# Nanobody edits against a streptococcal PemK/MazF toxin

A loop phenylalanine, set between a run of acidic residues and a lysine at the start of a helix, marked the site on this target, a type II toxin-antitoxin system PemK/MazF family toxin from Streptococcus.

Target sequence: MKISFEKGKLGKLSQGDLVWLDPNPVQGHEQGNYRPYVVISREETNRSNVVTLLPLTKTERKLPFRYPVEFSKYRGWVVIDQPRAFDLRDRFYQFDDEEFLSKAELGDILGRFKAIFF

Starting nanobody (VHH): EVQLVESGGGLVQAGGSLGLSCSASGLISSDYIMGWYRQAPGKQREFVARIESDGTAKYADTVKGRFTISRDNAKNTVYLQMNSLKPEDTAVYYCSSRQPGGFSYWGQGTLVTVSS

A model of the two together, with the target as the first chain:
Amino acid sequence: MKISFEKGKLGKLSQGDLVWLDPNPVQGHEQGNYRPYVVISREETNRSNVVTLLPLTKTERKLPFRYPVEFSKYRGWVVIDQPRAFDLRDRFYQFDDEEFLSKAELGDILGRFKAIFF
Amino acid sequence: EVQLVESGGGLVQAGGSLGLSCSASGLISSDYIMGWYRQAPGKQREFVARIESDGTAKYADTVKGRFTISRDNAKNTVYLQMNSLKPEDTAVYYCSSRQPGGFSYWGQGTLVTVSS
């Protein structure tokens, strides 16, 4: 995991990107408890800096809304039924445009996400 | 079971070129994502390049313009052509493969040493 973080980066996130952030930052600038997420909102809507993410977990559950993924330093499951929205303008996060979901993985995840809500 | 075998590593002088290959066996789906990662001594493994089944490729910023990933789906083989090599490229290079809905399989690695 990279230890450097960027704040307030506009319009650079795409669906399937891996993002690390602290979901409960306290008092701003301290190094927090950073957790992994994947982006599911479209790049056009991400320009507002409010992005919709799906959390990742290391806890295995054999559910259709738990999708296995593996990146270079993280193996776990995307939690498809728990979307979260974050405003990234005043939040530290790490974006690594080299770590992302494949087209096939993103398609599977979005399809299951759609099935939950529509 | 999936098995990945890398080949092509070796010693090369800075500015030179080297081609790696990785043969996969036991793949169940043609939708496997194939890729290359590397690990230098004392450092964490880092992404180098990845190619999806349709040929779409992604590269780490540190290798863009110098490395080219390609694949032969008929042979289940992925290639990494490395040009303009630098001493910083010295690492063990690992082939990886991941199908949608599964975890990654990894090869044993092949050493690339770039001397100045």

Every interface was built by computer, and every effect on binding was predicted rather than measured. Numbering ran sequentially along each chain, without an antibody scheme.

In the starting model, the binder's CDR2 lay against that phenylalanine, target F100, and the lysine, target K103. CDR3 covered the target strands at Y67–E70 and R75–W77 and reached the helix at A104 and E105. Each design was compared with the parent sequence, the best one at the time.

## R98G/G102R

With R98G/G102R in CDR3, predicted binding was far weaker. Binder R98 had formed a salt bridge with target E105 and a hydrogen bond to the target E70 backbone, while binder G102 only grazed target P68. No reliable pose emerged, suggesting that an arginine further along the loop could not stand in for the original.

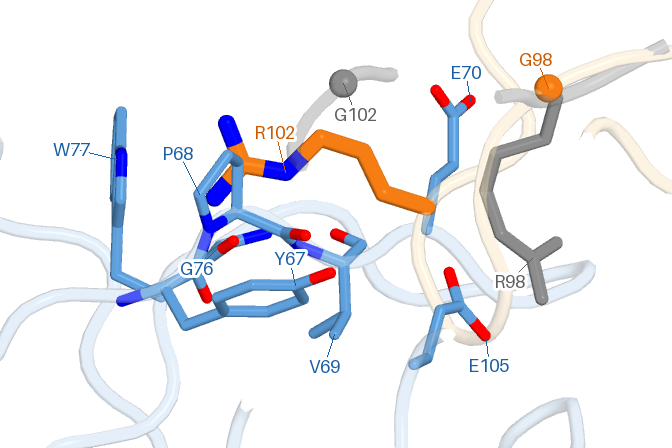
R98G/G102R laid onto the parent pose, with old side chains in gray, new ones in orange and target residues, including P68, E70 and E105, in blue. In every panel, a dashed line is a polar contact in that particular model; only those that persist from model to model count as bonds in the text.

## F103L/S104Y

F103L/S104Y made the modelled interaction much weaker. Binder F103 had rested across target P68–E70 and R75–W77, and binder S104 had hydrogen-bonded through its backbone to target E70. Leucine may have covered too little of the strands, or tyrosine may have crowded them; the complex was too uncertain to tell.

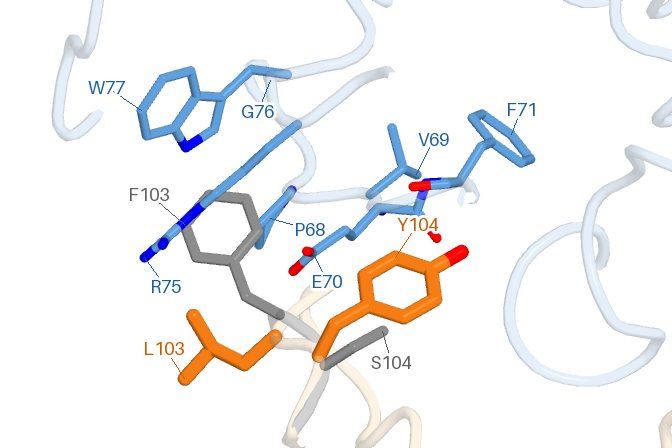
F103L/S104Y overlaid on the parent pose, beside target P68, E70, R75 and W77.

## R98F/G101S

Predicted binding was much weaker after R98F/G101S, and the binder could not be placed with confidence. Phenylalanine offered bulk but no charge to pair with target E105. Binder G101 had made a backbone hydrogen bond to target Y67, possibly from a conformation less accessible to serine.

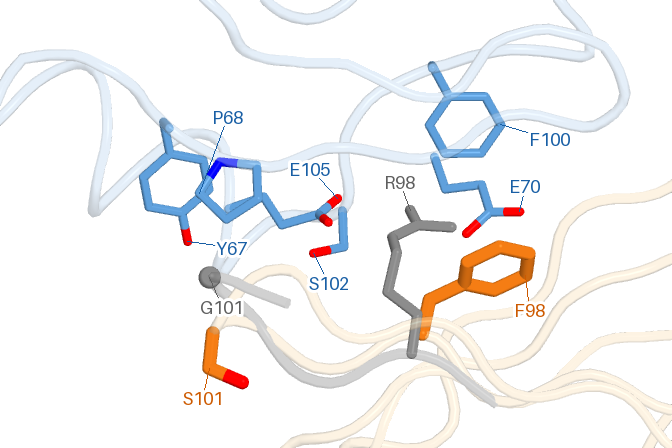
R98F/G101S on the parent pose, near target Y67, E70 and E105.

## R98K/G101S

R98K/G101S gave a far weaker modelled interaction, with no dependable pose. Lysine kept the positive charge but was perhaps unable to link target E105 and E70 as arginine's longer, forked side chain had. Because G101S was present again, the serine could equally have been responsible.

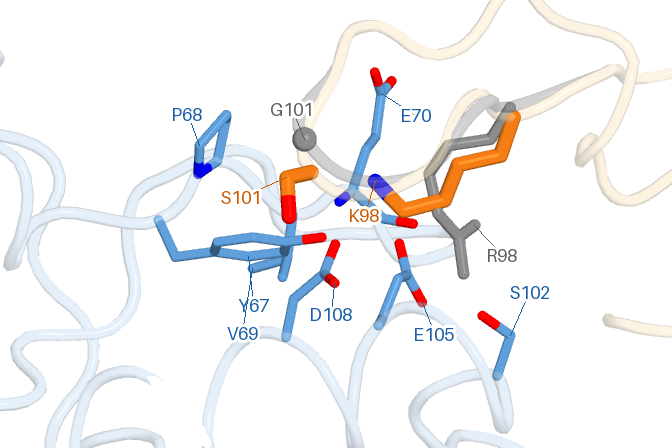
R98K/G101S on the parent pose, near target Y67, E70, E105 and D108.

## I33V

The CDR1 edit I33V left predicted binding about the same. Isoleucine and valine each just brushed target S102, so the missing methyl group probably mattered little. The starting design remained the parent sequence.

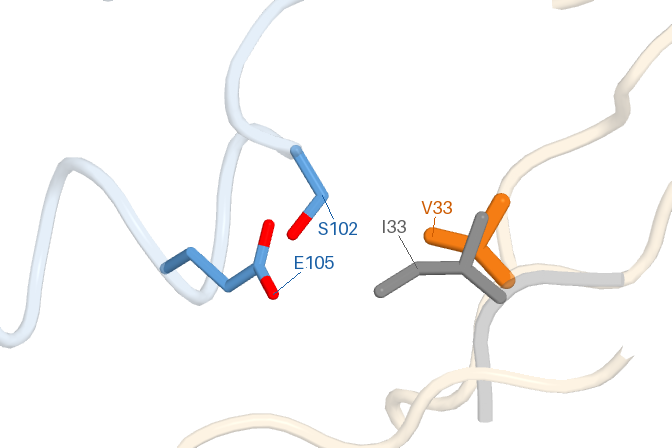
I33V beside target S102 and E105.

## I33R/E52I

With I33R/E52I, the modelled interaction got much weaker. Binder E52 had lain against target S102 and K103 and hydrogen-bonded to the K103 backbone. Acidic side chains often suit the exposed backbone amides at a helix start, a role isoleucine could not fill. The bulky arginine might also have interfered, and no trustworthy pose separated these explanations.

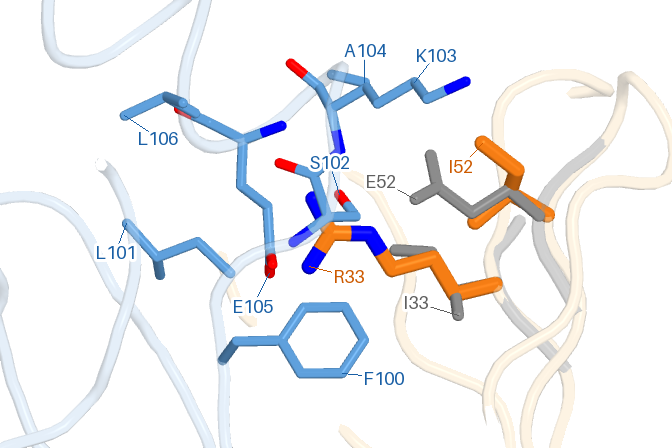
I33R/E52I overlaid on the parent pose, along target F100–L106.

## K58W

K58W in CDR2 made predicted binding stronger, and this design became the parent sequence. Binder K58 had touched target F100 and hydrogen-bonded to the target D97 backbone. Tryptophan gave up that bond but stayed against F100, where its broad ring plausibly made a better partner than a flexible lysine. Binder R50 also gained a hydrogen bond to the target F100 backbone, while binder S104 lost its packing against target E70.

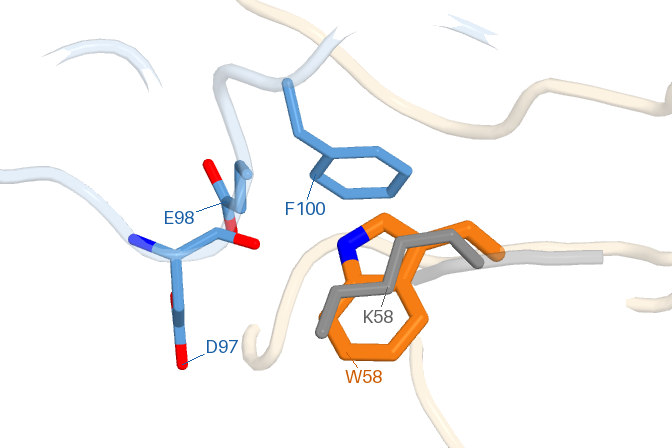
K58W with target D97, E98 and F100.

## I33R/R50Q

Adding I33R/R50Q left the modelled interaction far weaker and the pose unresolved. Binder R50 had leaned on target F100 and bonded to its backbone, and binder I33 in this parent sat against target S102. The shorter, neutral glutamine may have fallen short of F100, although I33R was again a possible cause.

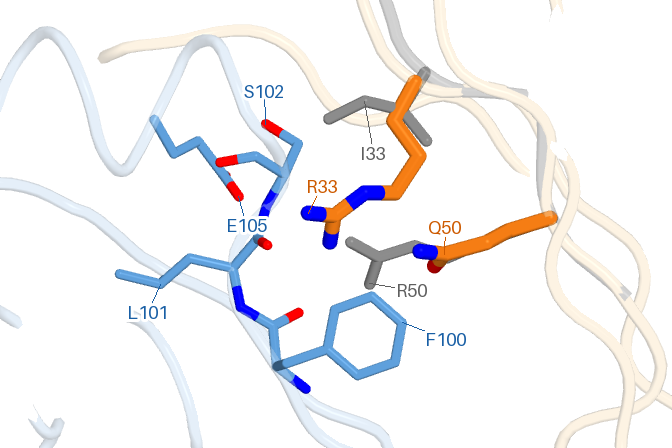
I33R/R50Q on the parent pose, near target F100, S102 and E105.

## D31L/R50T

For D31L/R50T, predicted binding was much weaker, and no convincing complex formed in the model. Binder D31 had made no consistent target contact, whereas binder R50 had engaged target F100. Losing the arginine's reach was therefore the likelier explanation, though neither edit was tested alone.

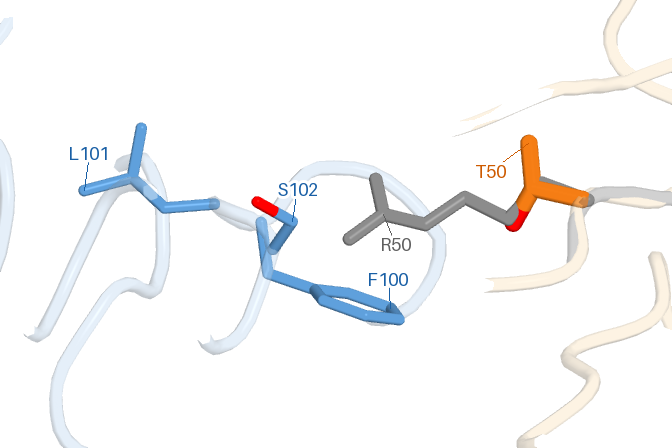
R50T overlaid on the parent pose, beside target F100, L101 and S102.

## D54I

The modelled interaction got weaker with D54I. Binder D54 had formed a salt bridge with target K103, and isoleucine found no lasting contact in its place. Binder T56 also let go of that lysine, and binder R50 lost its bond to the target F100 backbone. The aspartate thus seemed to help hold the lysine and the surrounding CDR2 together.

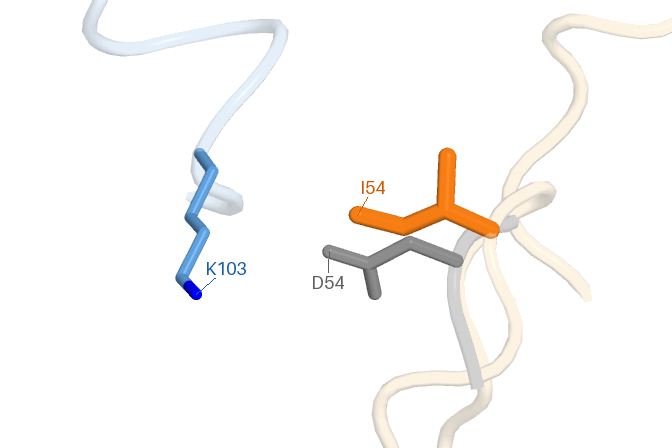
D54I next to target K103.

## G102Q

G102Q made no appreciable difference to predicted binding and was not carried forward. Like glycine, glutamine only skimmed target P68. Binder R98 and S104 gained packing against target E105 and E70, respectively, and binder D61 no longer sat near the like-charged target D97. The loss of binder R50's bond to the target F100 backbone may have offset these changes.

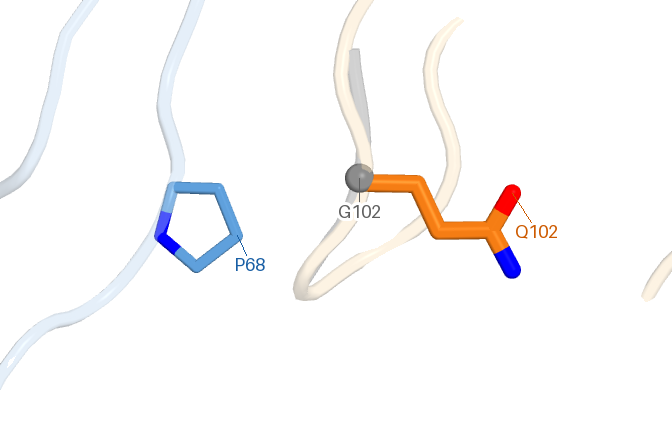
G102Q next to target P68.

## I33V/S104I

With I33V/S104I, the modelled interaction got stronger, and both edits joined K58W in the parent sequence. Binder I104 kept the backbone hydrogen bond to target E70 and added packing against it, while binder V33 eased away from target S102. Elsewhere, binder D31 and R98 gained packing against target A104 and E105, respectively, and binder R50 moved its hydrogen bond from the backbone of target F100 to that of E98. Binder T56 lost its packing with target K103, and binder D61 its backbone bond to target E98.

Since I33V alone had been neutral in the earlier parent, S104I was the more probable contributor, perhaps by covering the nonpolar stem of the glutamate.

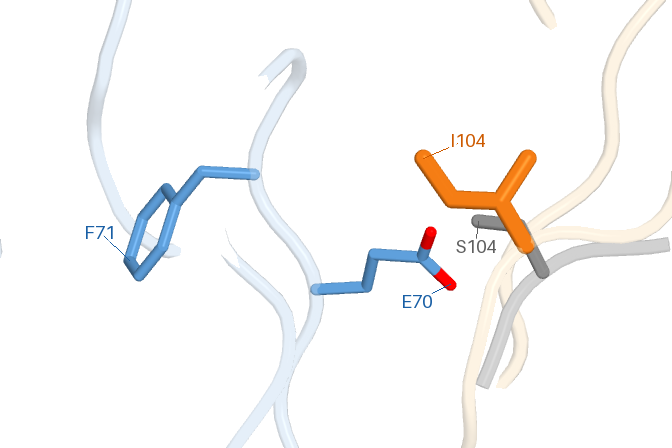
S104I with target E70 and F71.

## E52Q/F103Q

E52Q/F103Q made predicted binding far weaker, leaving no reliable pose. Binder E52 lost its charge beside target S102 and K103, and binder F103 lost the ring that had spanned target P68–E70, R75 and W77. A polar glutamine seemed a poor match for that strand surface, but either edit could have done the damage.

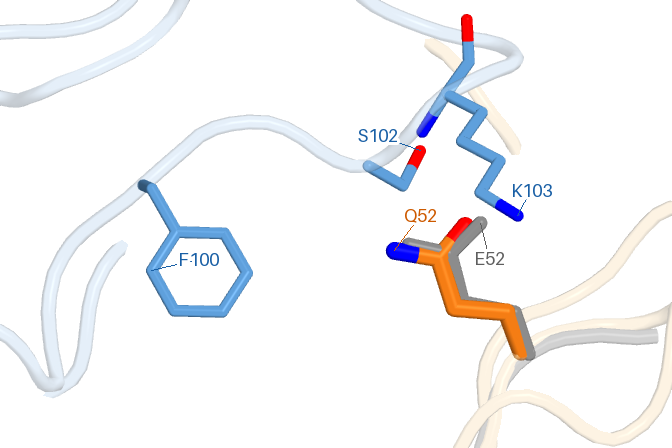
E52Q on the parent pose, near target F100, S102 and K103.

## R98Y/I104P

After R98Y/I104P, the modelled interaction was much weaker and its geometry uncertain. Tyrosine could not replace binder R98's salt bridge to target E105. Proline, which has no backbone amide hydrogen and restricts the chain, may also have broken the bond from binder I104 to target E70.

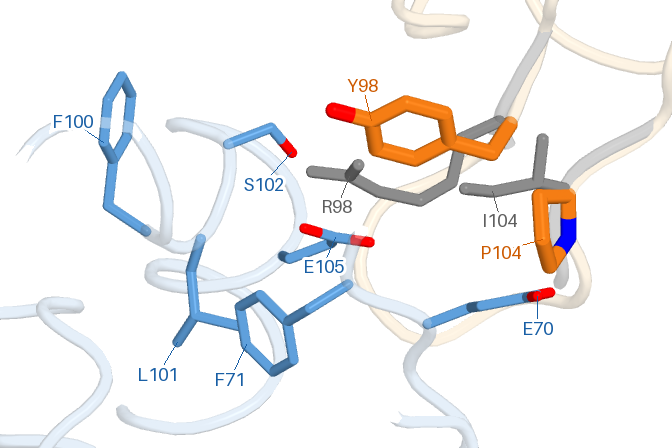
R98Y/I104P overlaid on the parent pose, beside target E70, F71 and E105.

## R98F/P100D

The R98F/P100D design had far weaker predicted binding and no settled pose. Binder R98 had paired with target E105, and binder P100 had rested on target A104. Removing a positive charge while adding a negative one probably suited this acidic helix poorly, and losing proline may have loosened CDR3.

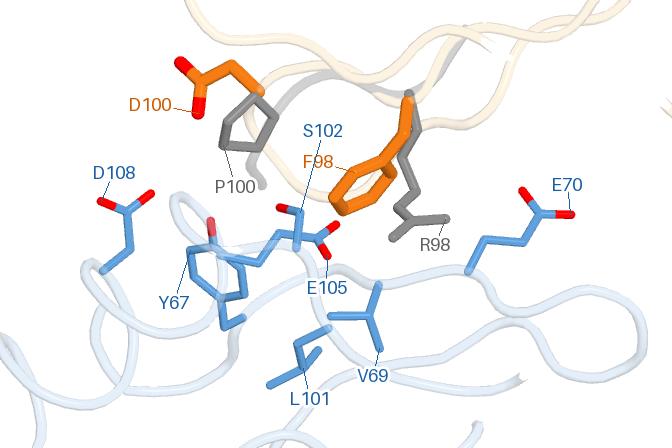
R98F/P100D on the parent pose, near target E70, E105 and D108.

## E52W/R98H

E52W/R98H left the modelled interaction much weaker, without a credible placement of the binder. Tryptophan may have been too large for the spot binder E52 occupied at target S102 and K103. Histidine, short and mostly neutral, was unlikely to preserve the salt bridge to target E105.

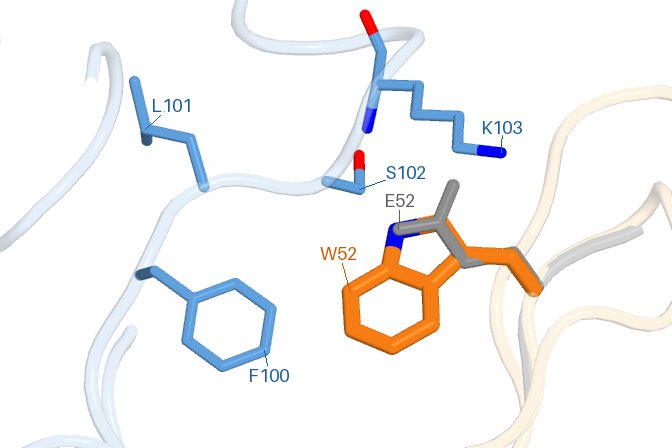
E52W overlaid on the parent pose, along target F100–K103.

## I33V/K58W/S104I and what the target wanted

The best design overall carried I33V/K58W/S104I. Its predicted binding was stronger than that of the start, and its interface was modelled with moderate confidence.

Final sequence: EVQLVESGGGLVQAGGSLGLSCSASGLISSDYVMGWYRQAPGKQREFVARIESDGTAWYADTVKGRFTISRDNAKNTVYLQMNSLKPEDTAVYYCSSRQPGGFIYWGQGTLVTVSS

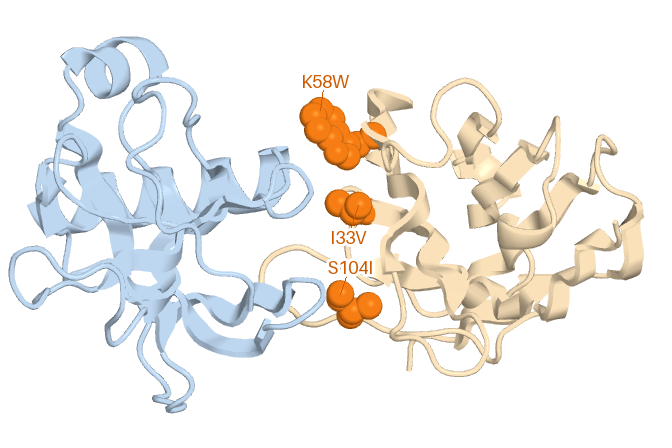
The whole final complex, with the target in pale blue, the binder in pale orange and the side chains changed by I33V/K58W/S104I as orange spheres.

The predictions favored adding nonpolar packing while preserving the existing polar contacts. Around target F100, that meant a large aromatic at binder position 58, alongside arginine at 50. At target K103, they favored acidic binder residues: D54 for the side-chain charge and E52 for the backbone. In CDR3, they favored R98 opposite target E105, an aromatic F103 across the target strands, and a hydrophobic residue at 104 that could still bond through its backbone to target E70. Valine at binder position 33 and glutamine at 102 were tolerated.

The one change predicted to be harmful on its own was replacing binder D54 with the hydrophobic isoleucine. The predictions also argued against replacing binder R50, E52, R98 or F103, altering the P100–G101 stretch, or putting arginine at 33. Every such design had far weaker predicted binding, but those edits always came in pairs, so each position's share remained an inference.